Q: The target is bacterial NADH-quinone oxidoreductase subunit C.

Target sequence: MPEIDTSLLENKLPGFSKEFSGDILEVQDYRGDLTVVLSPKALRKALSFFKTQLSFEILMDIFAMDYSKFEPAPPERFSVIYNLYSLSRKRRVRLKLFLKEDGPEVESVHDLYASANWFEREAWDLFGIQFLGHPHLTRILCHNEFEGHPLRKDYPSDGYQQLRRASASLGL

Starting minibinder: QSLLEDIRETLRYFYRRFKEYKESGGSDSEEAEEALREVLQIARTYLMNKLGYDDDEVEEFFKEVENE

A: Every structure and binding outcome here comes from prediction, not measurement.

Q: What does phenylalanine in place of the binder's Tyr13 do?

A: Predicted affinity is about the same, so tyrosine stays. This first-helix residue loses its hydrogen bond to the backbone of target Met60, but the ring still rests against that residue, suggesting the hydroxyl adds little.

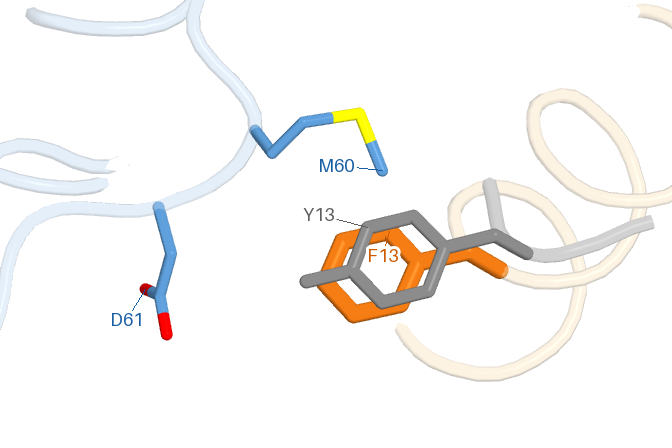
Phenylalanine (orange) in place of Tyr13 (gray), with target Met60 and Asp61 (blue). Each close-up shows one of several predicted models, with close polar atoms joined by dashes; the text goes by what most predictions agree on, which may be fewer bonds.

Q: And methionine in place of Ala32, in the second helix?

A: Predicted affinity increases, and methionine is kept. Both residues touch target Trp118, but the longer side chain may cover its ring better. Binder Tyr13 and Tyr21 also gain hydrogen bonds, to target Asp61 and the Ile140 backbone respectively.

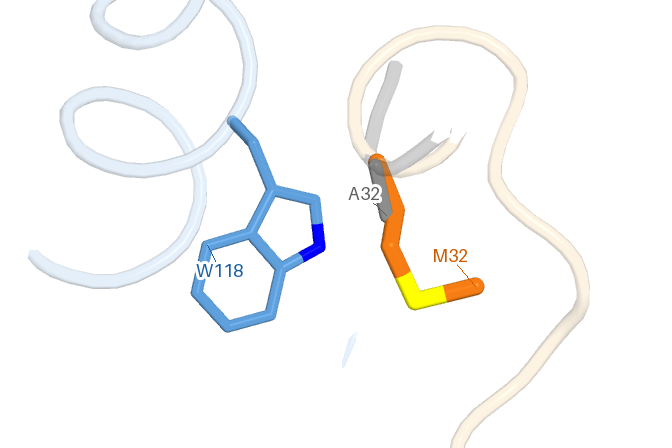
Methionine in place of Ala32, beside target Trp118.

Q: What about isoleucine in place of neighboring Glu31?

A: It is predicted to stabilize the complex and carries forward. Isoleucine keeps the contacts with target Asn117, Trp118 and Arg121, giving up a salt bridge to Arg121 and a hydrogen bond to His136. Binder Asp28 now pairs with that arginine, perhaps leaving position 31 better served by a hydrophobic side chain.

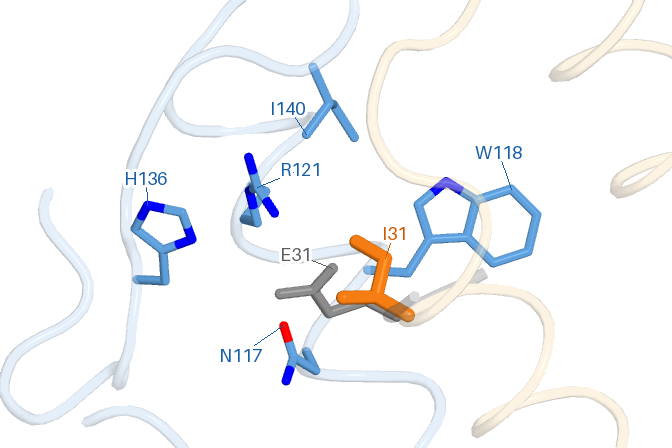
Isoleucine in place of Glu31, with target Asn117, Trp118, Arg121 and His136.

Q: How does a round with methionine in place of Ser24, glutamate in place of Ser27 and lysine in place of Arg44 fare?

A: Predicted affinity decreases sharply, so none is kept. Position 24 trades target Arg165 for Leu141, loop position 27 loses its backbone hydrogen bond with target Ile140, and position 44 has no lasting contact either way. A disturbed loop could contribute, but no substitution is isolated.

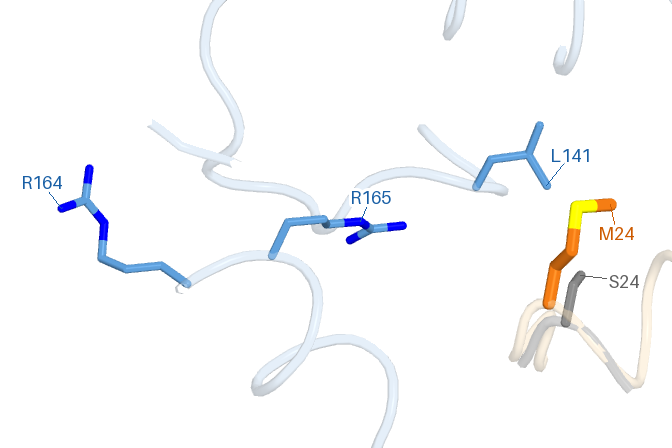
Methionine in place of Ser24, with target Leu141, Arg164 and Arg165.

Q: Suppose tryptophan goes in place of both Arg17 and Gly26?

A: That is far inferior by the score and is dropped. Arg17, on the first helix, forms salt bridges with target Asp61 and Glu122 and lies against Trp118 and Phe119, while Gly26 in the loop grazes target Ile140. The variant cannot be placed reliably, so lost charge pairing and added bulk are only plausible causes.

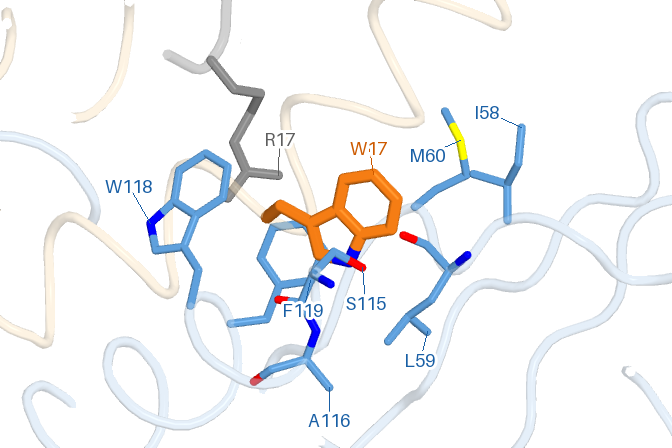
Tryptophan in place of Arg17, overlaid on the earlier pose, with target Met60, Trp118 and Phe119.

Q: What of phenylalanine in place of Gln1, with aspartate in place of both Glu20 and Glu34?

A: The set is predicted to destabilize the complex greatly and is discarded. Position 1 keeps its backbone hydrogen bond to target Lys90. The shorter aspartates seem to lack reach: position 20 loses a faint contact with target Arg165, and 34 only brushes target Ala114. Binder Tyr21 also leaves target Leu141. These modest changes don't clearly explain so large a drop.

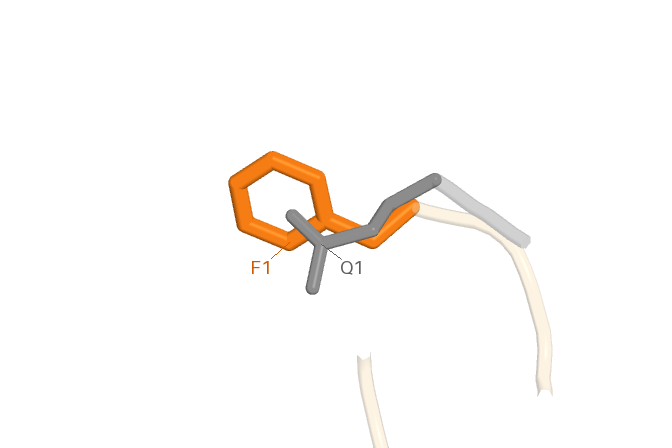
Phenylalanine in place of Gln1, with no target residue near enough to show.

Q: And alanine in place of Tyr21?

A: Predicted affinity decreases steeply, so tyrosine remains. Its ring reaches from the first helix to target Ile140 and Leu141. Alanine meets target Trp118 instead, and binder Arg17 loses its contact there. This design may depend on the ring to hold that target loop.

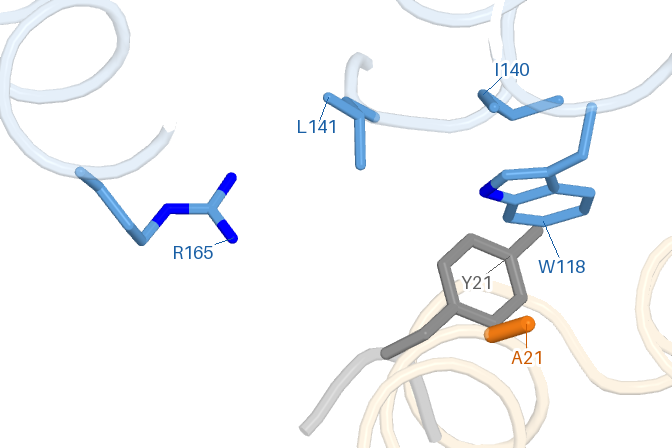
Alanine in place of Tyr21, with target Trp118, Ile140 and Leu141.

Q: What follows from phenylalanine in place of Thr10, lysine in place of Arg17 and leucine in place of Met32?

A: By the score, this is far inferior to the best design so far, which stands. The binder shifts: position 10 moves from around target Ile58 and Met60 to Trp118 and Phe119, and position 32 from target Trp118 to Leu87. Lysine, though positive, makes neither of arginine's salt bridges. Phenylalanine may be too bulky for the original site, but the effects cannot be separated.

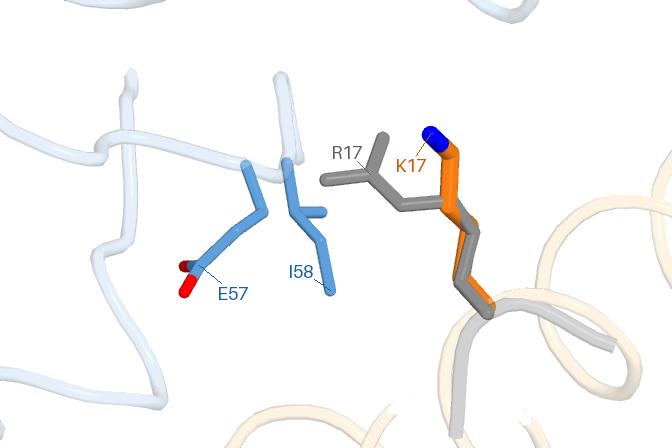
Lysine in place of Arg17, with the old binder overlaid on the new pose, near target Glu57 and Ile58.

Q: How about valine in place of Thr10, alanine in place of Asp28 and isoleucine in place of Met48?

A: Predicted affinity increases, and all three carry forward. Where threonine only skims the surface, the similarly sized but nonpolar valine nestles against target Ile58, Met60 and Tyr85. Position 28 exchanges its salt bridge with target Arg121 for contact with Ile140, which also gains a backbone hydrogen bond from binder Tyr21 and contact with binder Met32. Position 48 stays off the interface. Better hydrophobic fit is a likely reason, with credit going to the set.

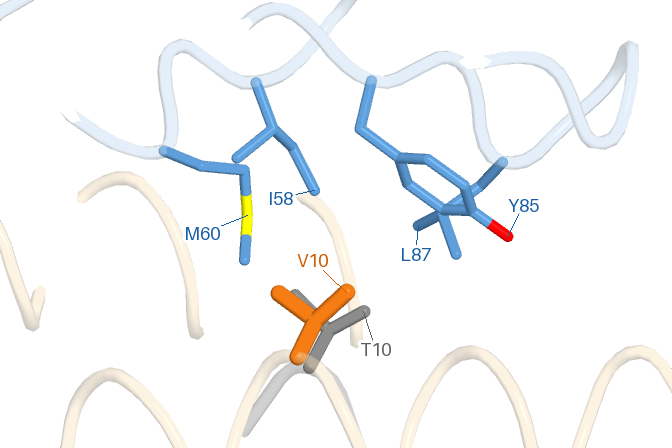
Valine in place of Thr10, with target Ile58, Met60, Tyr85 and Leu87.

Q: And glutamate in place of Ser27, with valine in place of Ile42?

A: The pair is predicted to destabilize the complex and is not kept. Ser27 has no steady contact at this stage, whereas glutamate gains a salt bridge with target Arg121. Position 42 still touches target Glu57. However, binder Tyr21 loses target Ile140 and binder Arg17 loses target Trp118, which may outweigh the new bridge.

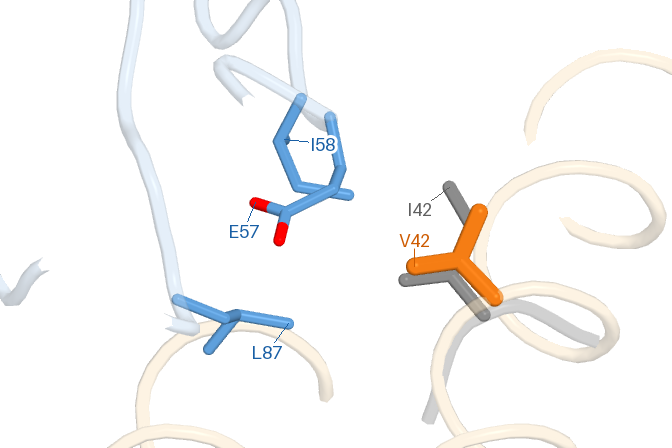
Valine in place of Ile42, with target Glu57, Ile58 and Leu87.

Q: What happens in a round with valine in place of Ile7, isoleucine in place of Val10 and arginine in place of Glu38?

A: Predicted affinity decreases greatly, and the set is dropped. Positions 7 and 10 keep their hydrophobic contacts, with 10 also reaching target Leu87. On the second helix, position 38 loses its hydrogen bond to the backbone of target Ala114, and elsewhere binder Tyr21 loses its bond to target Ile140. The charge reversal at 38 is a suspect, though it never appears alone.

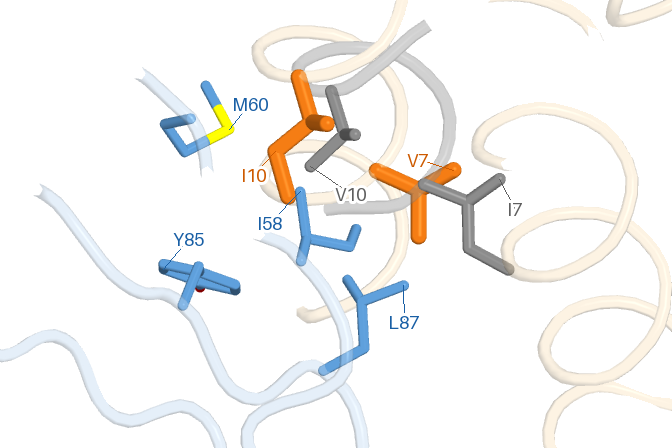
Isoleucine in place of Val10 and valine in place of Ile7, with target Ile58, Met60, Tyr85 and Leu87.

Q: What about alanine in place of both Tyr21 and Ile31, plus valine in place of Ile42?

A: It is about level by the score, so the best design so far stands. The binder shifts, and position 21 leaves target Ile140 and Leu141 for Trp118. Position 31 loses target Arg121 and Ile140, while 42 adds target Ile58. New contacts from binder Phe14 to target Ser115 and binder Ala28 to target Trp118 may compensate.

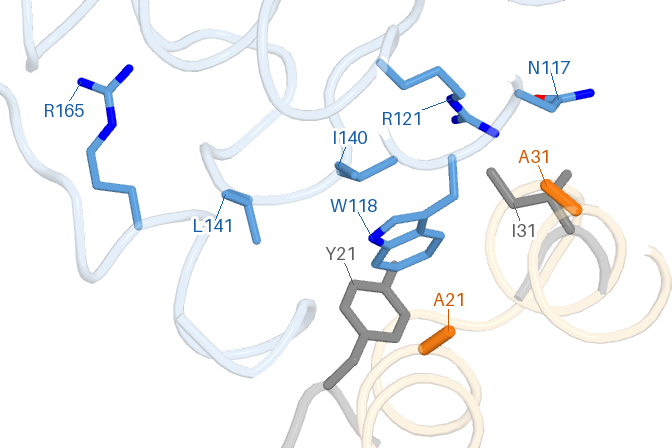
Alanine in place of Ile31 and Tyr21, with target Asn117, Trp118, Arg121, Ile140 and Leu141.

Q: And alanine in place of Tyr21 alone, on the present design?

A: Predicted affinity holds roughly steady, and tyrosine stays. Position 21 again trades target Ile140 and Leu141 for Trp118, and the binder shifts, making the same new contacts through Phe14 and Ala28. This substitution is very costly before Val10, Ala28 and Ile48 arrive, so that trio appears to allow an alternative fit.

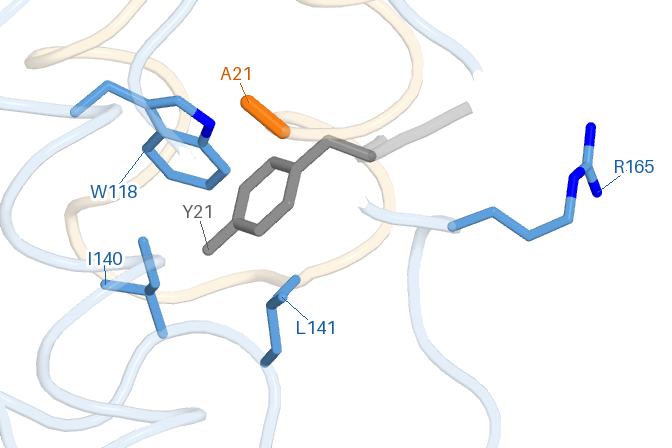
Alanine in place of Tyr21, with target Trp118, Ile140, Leu141 and Arg165.

Q: How do histidine in place of Tyr21 and leucine in place of Ser29 fare?

A: Together they are superior by the score, and both are kept. Histidine's smaller ring still lies against target Ile140 and Leu141, without tyrosine's hydrogen bond. Binder Ser27 regains its backbone bond with target Ile140, while binder Ala28 and Met32 lose touch with it. Position 29 has no steady contact before or after, though leucine may favor the second helix. Either substitution could be responsible.

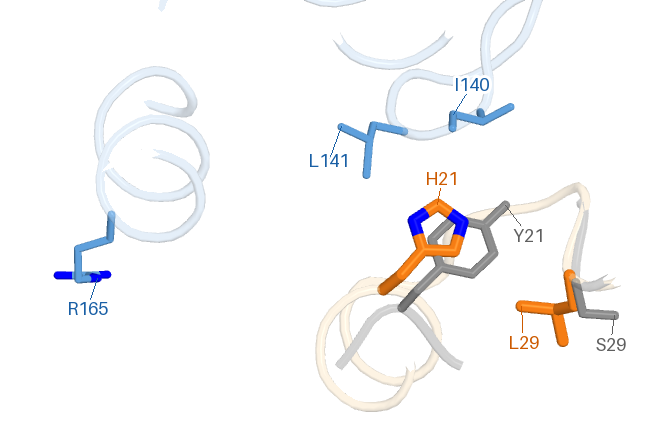
Histidine in place of Tyr21 and leucine in place of Ser29, with target Ile140, Leu141 and Arg165.

Q: What does arginine in place of Tyr46 do?

A: It is predicted to destabilize the complex severely, so tyrosine is retained. From the second helix, tyrosine hydrogen-bonds to target Glu57 and sits against Glu57, Leu87 and Ser88. Arginine keeps only Ser88, suggesting that a charge opposite to Glu57's cannot replace the ring and hydroxyl.

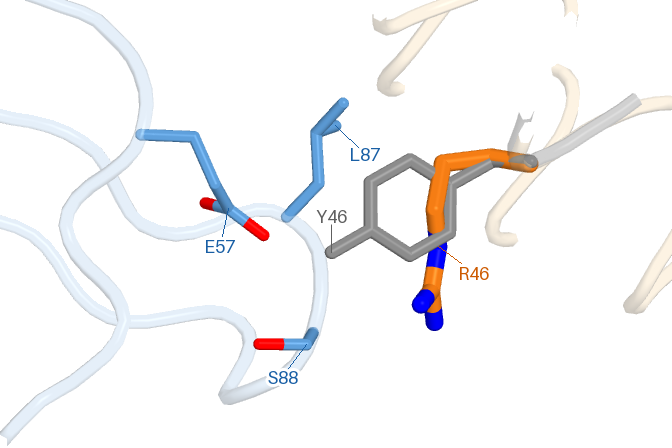
Arginine in place of Tyr46, with target Glu57, Leu87 and Ser88.

Q: And methionine in place of Ser24, by itself?

A: Predicted affinity is essentially unchanged, and serine stays. Serine grazes target Leu141, and methionine adds only a glancing contact with Arg165. The earlier drop involving this methionine therefore probably reflects its companions or that design's context.

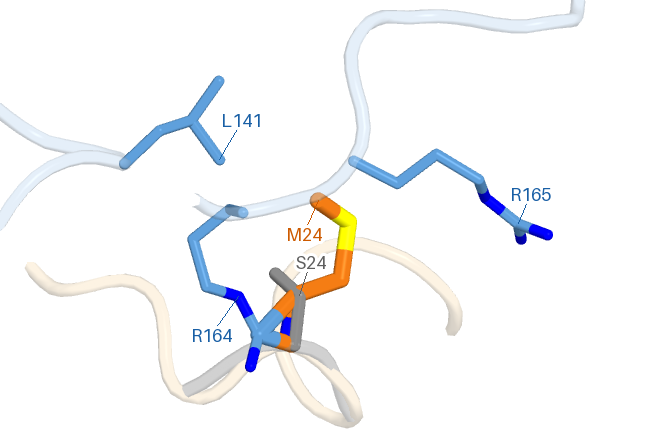
Methionine in place of Ser24, near target Leu141, Arg164 and Arg165.

Q: Which design is best overall?

A: The one carrying Val10, His21, Ala28, Leu29, Ile31, Met32 and Ile48. It is far superior to the start by the score, and its interface is predicted with confidence.

Final sequence: QSLLEDIREVLRYFYRRFKEHKESGGSALEIMEEALREVLQIARTYLINKLGYDDDEVEEFFKEVENE

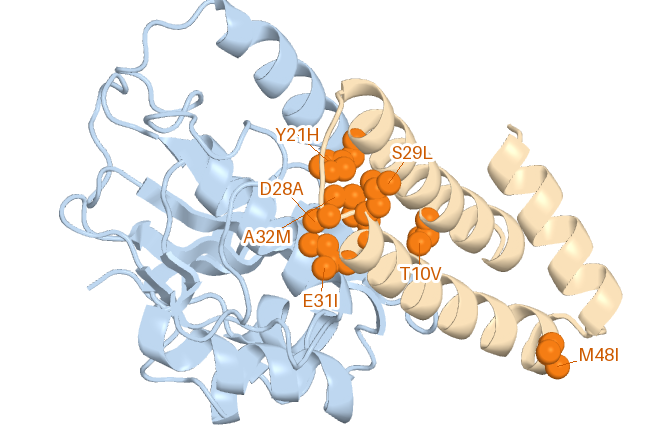
The final complex, with the target pale blue, the binder pale orange and side chains that differ from the start as orange spheres.

Q: What does this target want from a binder?

A: The predictions favor nonpolar cover on two target patches. Around Ile58, Met60, Tyr85 and Leu87, the binder supplies Leu3, Ile7, a compact Val10 and aromatic rings at 13 and 14. Over target Trp118, it benefits from Ile31 and Met32.

The favored design also keeps polar anchors: binder Arg17 with target Asp61 and Glu122, binder Glu38 with the backbone of target Ala114, and binder Tyr46 with target Glu57. The target's Ile140 and Leu141 loop is met by the binder's Ser27 backbone and a ring at 21, though the need for that ring depends on context.

The predictions disfavor arginine at 46 and, judging only from combined substitutions, replacing Arg17 or placing phenylalanine at 10, glutamate at 27 or arginine at 38.